The target is the Activator of Hsp90 ATPase homologue 1/2-like C-terminal domain-containing protein from Gammaproteobacteria.

Target sequence: MNATVSPASVVVRRVIAAPREVLFNAWLDAASLAAWLRPFDTIESKVTMDPVEGGAFGIVMRTPGGDVPHHGEFIVIDPHKRLVFTWISEHTYGKASLVTVDFLASGKSTEIVLTHEQLPEEKMQAHNGGWTSGLEKLAARYEA

Starting nanobody, numbered sequentially: EVQLVESGGGLVQAGGSLRLSCVASGITISNRFMAWYRQPPGNERDWVATIVDDKTFYADSVKGRFTVSRDNAKNTLYLQMNSLEPEDTATYYCWDLLDNIWGQGTLVTVSS

Modelled complex:
């Protein structure tokens, strides 16, 4: 029997017409993150963060169905290349899950690869949709 | 120096109530993003409740039974726990987001 079980994970990819530095900083600036991380019908996002390794963040997404709080801790901040942070909400059943965001140069553009691990299996599709929607809104800020 | 000190834990029978307190020093807690967590014996720390501004949020397992609140004049965060069950047995921790600090915890034991 294999002693290691592959964790449930979500992978979302998006090429965005902006350089890595711009997109990396859009994640670590509270006002910028609040402006773009509004998946689906999220009306507004309120972000509080200490953007350093070991620092915490909180995001309250206001939706027509009610407010949804999220919080976590930055594990890795590798400038312009990678972010790793935990993600805790009622949709992770109050348990820490793990998000890795890779920023890969693609000419003058960036491919963002977001991997979300340690999710409850039944919550994977919703998180896939949420991150896809959020990255679409980030991308829209840079489209001509 | 920022400190959070929890108190109010103890032994209580199932169906009973307790109120936990978290007294903060070195910060003013009004409007801050704060939370209660609990760690059952031999298990990971679980999120219980969050307060930010005037809004409160609860894990499904405690909804309707637990209430988080704060008294800004006393710089104290509370967790009112009603209809306690043996599954609520845990060490309860107060957490402040901006300083990413935890209290030392207060033990709650719920007996049948």
């Amino acid at each position: 029997m294999n002693a290691t079980v592959s964790p449930a994970s979500v992978v979302v990819r998006r090429v965005i017409a902006a350089p890595r530095e711009v997109l990396f900083n859009a994640w670590l600036d509270a006002a910028s993150l609040a402006a773009w991380l509004r998946p689906f019908d999220t009306i507004e996002s309120k972000v509080t963060m200490d953007p350093v390794e070991g620092g915490a963040f909180g995001i309250v997404m206001r939706t027509p169905g009610g407010d949804v709080p999220h919080h976590g801790e930055f594990i890795v901040i590798d400038p312009h290349k990678r972010l790793v942070f935990t993600w805790i909400s009622e949709h992770t059943y109050g348990k820490a899950s793990l998000v890795t965001v890779d920023f890969l140069a693609s000419g003058k553009s960036t491919e963002i690869v977001l991997t979300h691990e340690q999710l409850p299996e039944e919550k994977m599709q919703a998180h896939n949709g949420g991150w896809t929607s959020g990255l679409e809104k980030l991308a829209a800020r840079y489209e001509a | 120096e920022v400190q959070l000190v929890e108190s109010g834990g103890g032994l209580v029978q199932a169906g009973g109530s307790l109120r936990l307190s978290c007294v903060a020093s070195g910060i003013t807690i009004s409007n801050r993003f704060m939370a209660w967590y609990r760690q059952p014996p031999g298990n990971e720390r679980d999120w219980v409740a969050t307060i930010v501004d005037d809004k409160t949020f609860y894990a499904d397992s405690v909804k309707g039974r637990f209430t988080v609140s704060r008294d800004n004049a006393k710089n104290t965060l509370y967790l009112q726990m009603n209809s306690l069950e043996p599954e609520d047995t845990a060490t309860y921790y107060c957490w402040d987001l901006l300083d990413n600090i935890w209290g030392q915890g207060t033990l709650v034991t719920v007996s049948s």

All structures and effects on binding here are computed rather than measured, and may be mistaken.

## Mutant 1: F33W, L98E

In the starting nanobody, our first reference, F33 in CDR1 rests on the target's G58 and H71, and L98 in CDR3 touches target T48.

Predicted binding is stronger, and this mutant becomes the reference. W33 spreads over target G58, I59, V60 and P69, while E98 still touches T48. The binder's K55 stops packing against target D67. The larger ring may cover the strand better, or glutamate may suit a partly exposed position better than leucine; the two effects cannot be separated.

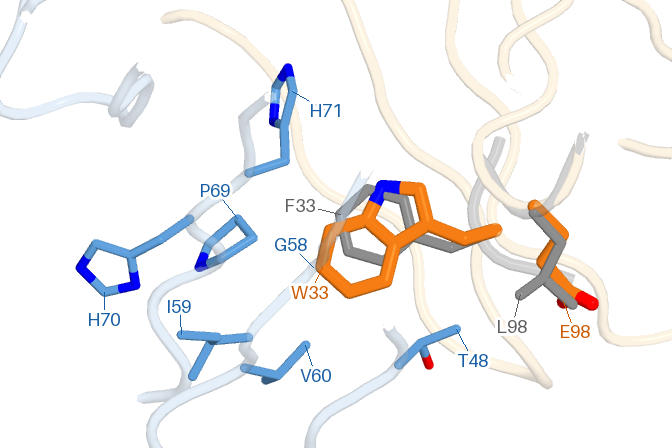
F33W and L98E near target T48, G58 and V60, with old side chains gray, new ones orange and target residues blue. Dashes in these pictures mark polar contacts in a single prediction; the text follows the consensus of the predictions, so the two can differ.

## Mutant 2: L97N, E98S, N100Y

In CDR3, L97 lies against target A56 and F57, and E98 against T48. N100 touches target A56 and hydrogen-bonds to the backbone of G54.

Computed binding goes down sharply, so the reference stays. No reliable pose emerges, which leaves the new contacts unknown. Asparagine may be too polar to replace leucine, and tyrosine too bulky for position 100.

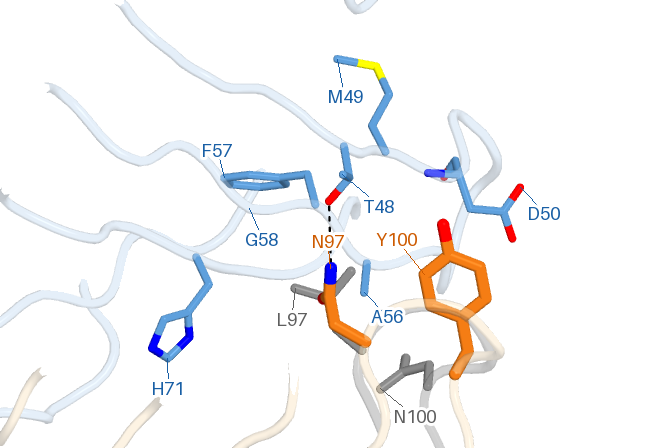
L97N and N100Y beside target D50, A56 and F57.

## Mutant 3: W33Y, D53A, F57Y

The binder's W33 covers target G58 through V60 and P69. In CDR2, D53 forms a salt bridge with target K46, and F57 leans on target D67 and P69.

This mutant is a far poorer predicted binder and is dropped. Its placement is uncertain, but alanine cannot keep the salt bridge, and tyrosine may bring an unpaired hydroxyl into the patch under position 33.

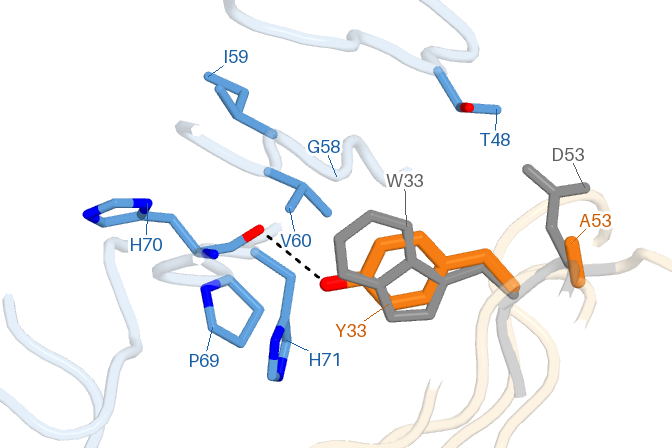
W33Y and D53A, shown with target G58, V60 and P69.

## Mutant 4: W33F, F57Y, N100S

Position 33 returns to phenylalanine, giving up the tryptophan over target G58 through V60 and P69. The binder's F57 contacts target D67 and P69, while N100 touches target A56 and bonds to the G54 backbone.

Together, the substitutions are predicted to stabilize the complex greatly. This becomes the reference, with E98 carried along. F33 contacts target T48, G58, I59, V60 and H71. Y57 keeps the ring's packing and adds a hydrogen bond to target D67. S100 nestles against target G55 and A56, hydrogen-bonding to D50 and the A56 backbone.

Elsewhere, the binder's Y37 reaches target I88, W47 reaches P69, and T50 hydrogen-bonds to H71, although L97 leaves target F57. The added hydroxyls and a closer overall fit plausibly explain the gain, but no single substitution can take the credit.

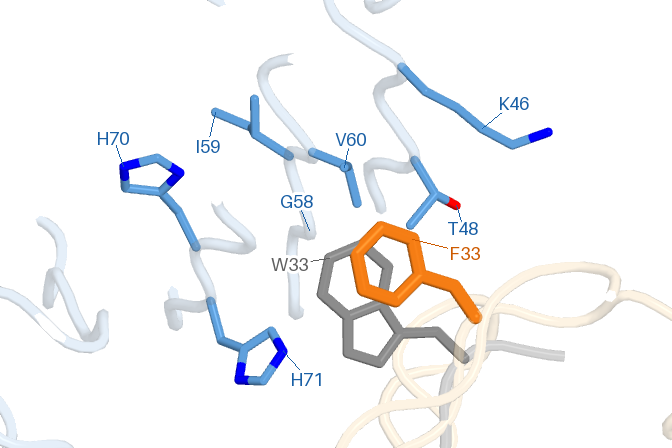
W33F among target T48, G58, V60 and H71.

## Mutant 5: F33N, D53W, E98L

The reference's F33 sits over the target strand around G58, D53 pairs with target K46, and E98 touches target T48.

Predicted binding is much weaker, and the reference stands. With no dependable pose, the likely causes are loss of the ring and the salt bridge. Leucine at 98 is less suspect, since the starting design accommodates it.

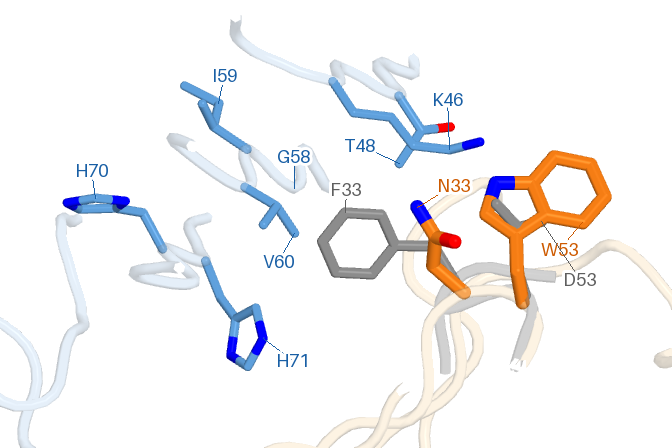
F33N and D53W overlaid on the reference pose, near target K46, G58 and H71.

## Mutant 6: F33T, Y57R, D99T

Binder F33 packs around target G58, and Y57 hydrogen-bonds to target D67. D99 in CDR3 only grazes target D50.

The result is a much poorer predicted binder, which is discarded. It has no well-defined position on the target. Glycine leaves a strand's backbone open to a flat ring, and threonine probably cannot cover that space. Arginine could in principle pair with D67, but any such benefit falls short here.

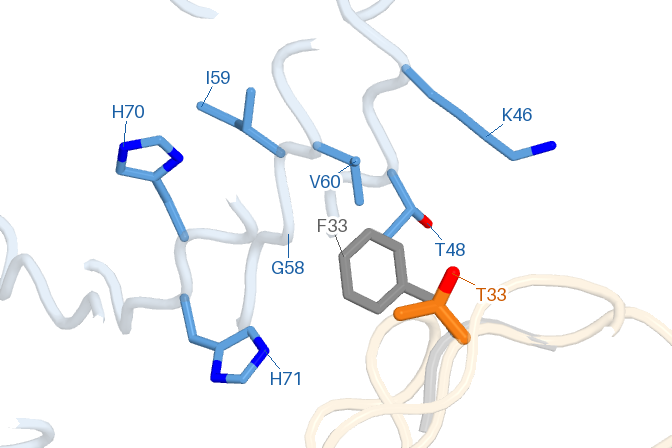
F33T superimposed on the reference pose, with target G58, V60 and H71.

## Mutant 7: F33K, D99G

These substitutions replace the binder's ring over target G58 and H71, and the aspartate that brushes target D50.

Computed binding drops steeply, leaving the reference in place. The new contacts are unresolved. Lysine may bury a charge where the ring lay, and glycine may loosen CDR3.

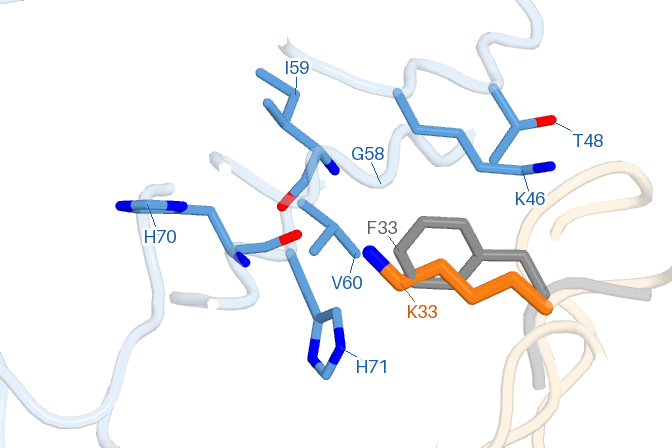
F33K placed on the reference pose, beside target T48, G58 and H71.

## Mutant 8: V52I, S100D

V52 in CDR2 packs against target K46, and S100 hydrogen-bonds to target D50 and the A56 backbone.

The pair is predicted to destabilize the complex severely and is not kept. No convincing pose is found. Aspartate would likely repel D50, while isoleucine's extra carbon could crowd K46.

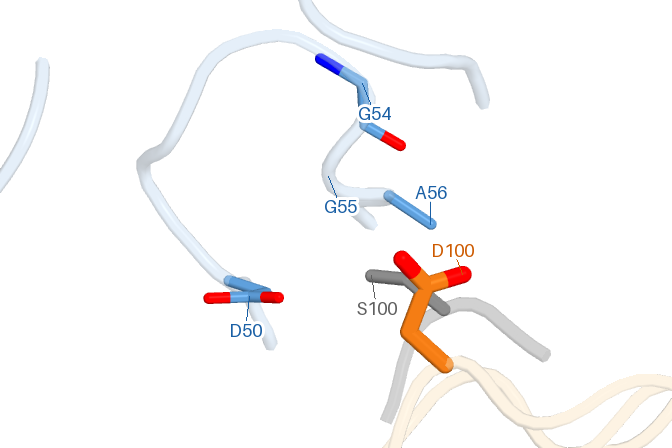
S100D next to target D50, G55 and A56.

## Mutant 9: Y57R, W95M, S100L

W95 in CDR3 spans target A56, H71, G72 and E73. The binder's Y57 and S100 hydrogen-bond to target D67 and D50, respectively.

Predicted binding is far weaker, so the reference holds. The geometry is uncertain, but methionine probably cannot match tryptophan's broad face, and leucine has no hydroxyl to offer D50.

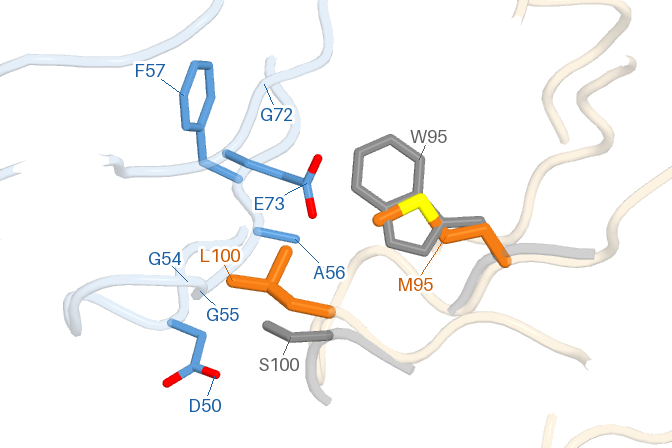
S100L and W95M overlaid on the reference pose, with target D50, A56 and E73.

## Mutant 10: K55A, Y57R, E98S

In CDR2, K55 and Y57 both engage target D67, through a salt bridge and a hydrogen bond respectively. E98 rests on target T48.

Computed binding goes down a long way, and the mutant is set aside. It yields no trustworthy pose. Moving the positive charge from 55 to 57 may be a poor replacement for the lysine and ring together, though E98S could also contribute.

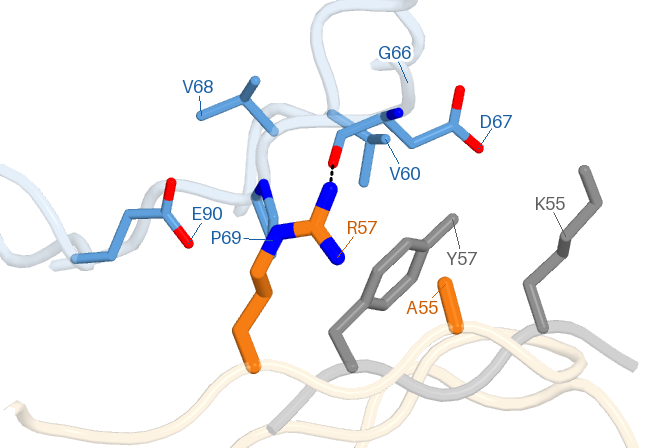
Y57R and K55A near target D67 and P69.

## Mutant 11: F33Y, Y57M, L97S

The binder's F33 covers the target around G58, Y57 lies on D67 and P69, and L97 contacts A56 and H71.

This is a far poorer predicted binder, and the reference is unchanged. Its contacts cannot be assigned. Methionine and serine probably sacrifice packing. Tyrosine at 33 again accompanies a loss, though it is never tested alone.

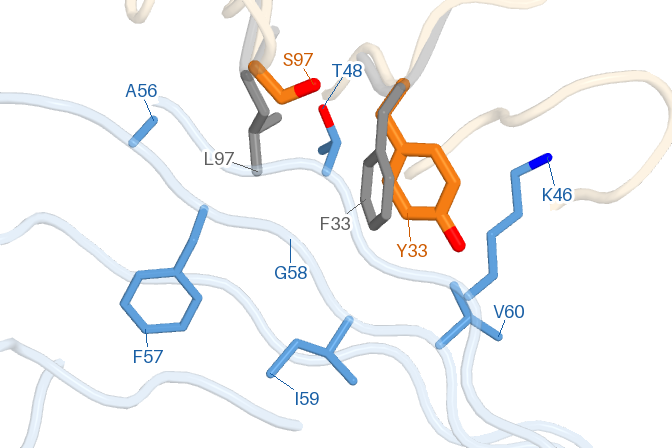
F33Y and L97S superimposed on the reference pose, near target A56, G58 and V60.

## Mutant 12: W95Q, L97Y

Both CDR3 residues press on target A56 and H71, with W95 extending to G72 and E73.

The substitutions are predicted to destabilize the complex greatly and are dropped. Q95 makes no lasting target contact. Y97 lies against target T48, A56, F57 and G58, and its backbone hydrogen-bonds to that of D50. The binder's F33 gains target K46 but loses H71, and Y37 loses both its hydrogen bond to H71 and its contact with I88. Binder D53 pairs with target R62, but K55 also comes near that positive charge.

The new contacts apparently cannot make up for the disruption around H71.

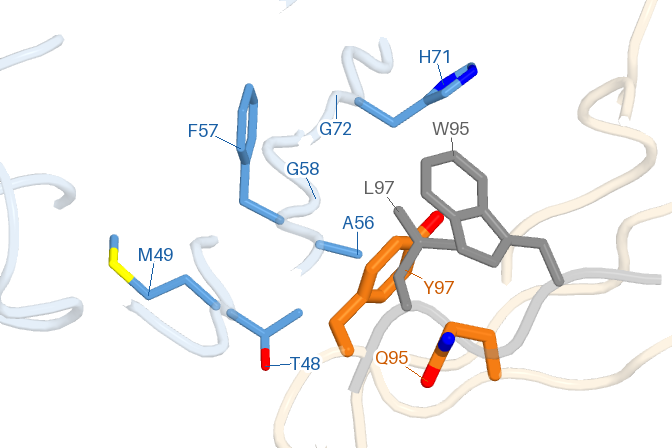
L97Y and W95Q with target T48, A56 and H71.

## Mutant 13: T50V, Y57R, S100T

T50 in CDR2 touches and hydrogen-bonds to target H71. The binder's Y57 and S100 bond to target D67 and D50.

Predicted binding is much weaker, and the reference remains. No clear pose results. Valine resembles threonine in shape but lacks its hydroxyl, so a lost bond to H71 may add to the cost of removing the tyrosine.

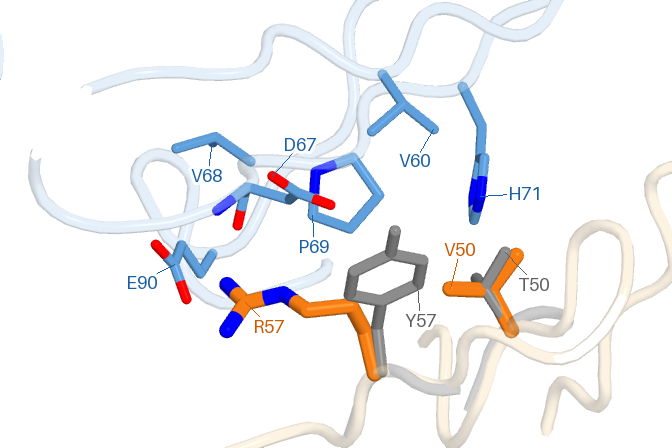
Y57R and T50V placed on the reference pose, beside target D67, P69 and H71.

## Mutant 14: F33M, L97P, E98D

Binder F33 and L97 both contact target H71, along with G58 and A56 respectively, while E98 touches target T48.

Computed binding falls heavily, so none of these is kept. The mutant cannot be placed with confidence. Methionine lacks the flat ring, and proline may distort CDR3.

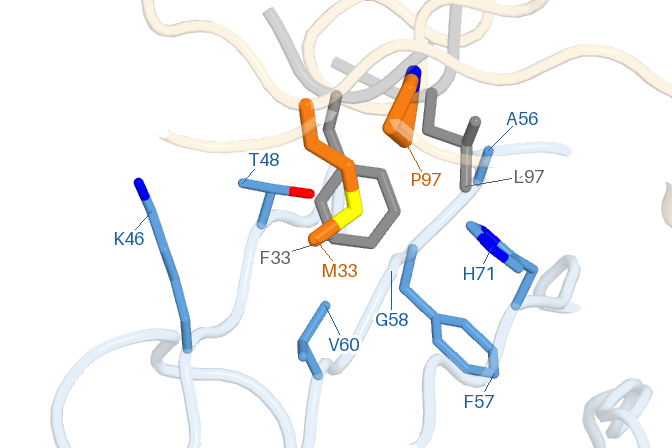
F33M and L97P near target A56, G58 and H71.

## Mutant 15: D53E, S100T

D53 forms the salt bridge to target K46, and S100 fits against target D50, G55 and A56. Each substitution keeps the functional group and adds a carbon.

The mutant is a far poorer predicted binder, and the reference stays. There is no reliable pose to explain why. Threonine's methyl may not fit, or glutamate may misplace the charge.

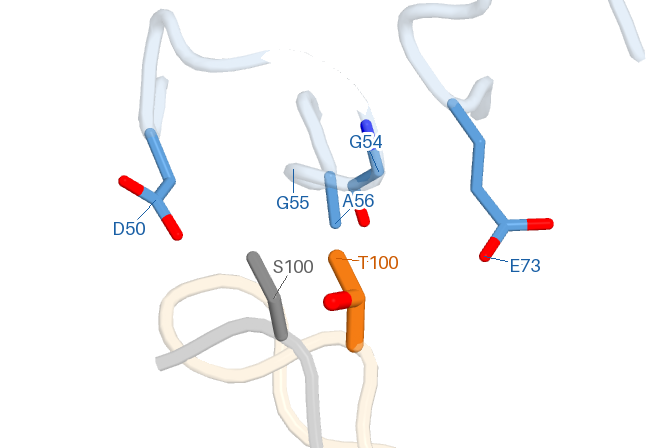
S100T overlaid on the reference pose, with target D50, G55 and A56.

## What the predictions favor

Mutant 4 is the best design, with far stronger predicted binding than the start. Its net substitutions are F57Y, L98E and N100S.

Final sequence: EVQLVESGGGLVQAGGSLRLSCVASGITISNRFMAWYRQPPGNERDWVATIVDDKTYYADSVKGRFTVSRDNAKNTLYLQMNSLEPEDTATYYCWDLEDSIWGQGTLVTVSS

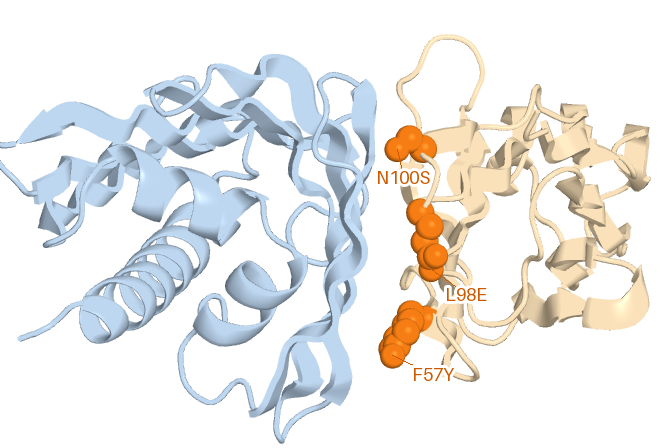
The final complex, with the target pale blue, the binder pale orange and the F57Y, L98E and N100S side chains as orange spheres.

The predictions favor broad, mostly aromatic packing on the target strands around A56, G58 and H71, supplied by the binder's F33, W95 and L97 and framework Y37 and W47. Tryptophan also appears tolerated at 33.

They also favor well-placed hydroxyls: binder Y37 and T50 toward target H71, Y57 toward D67, and a small serine at 100 toward D50. Salt bridges complete the modelled interface, joining binder D46, D53 and K55 to target K95, K46 and D67, respectively.

They argue against removing the binder's rings at 33, 57 or 95, replacing L97, putting bulk or negative charge at 100, and assuming that conservative substitutions are safe. Because every mutant combines substitutions, these preferences for individual positions remain inferences.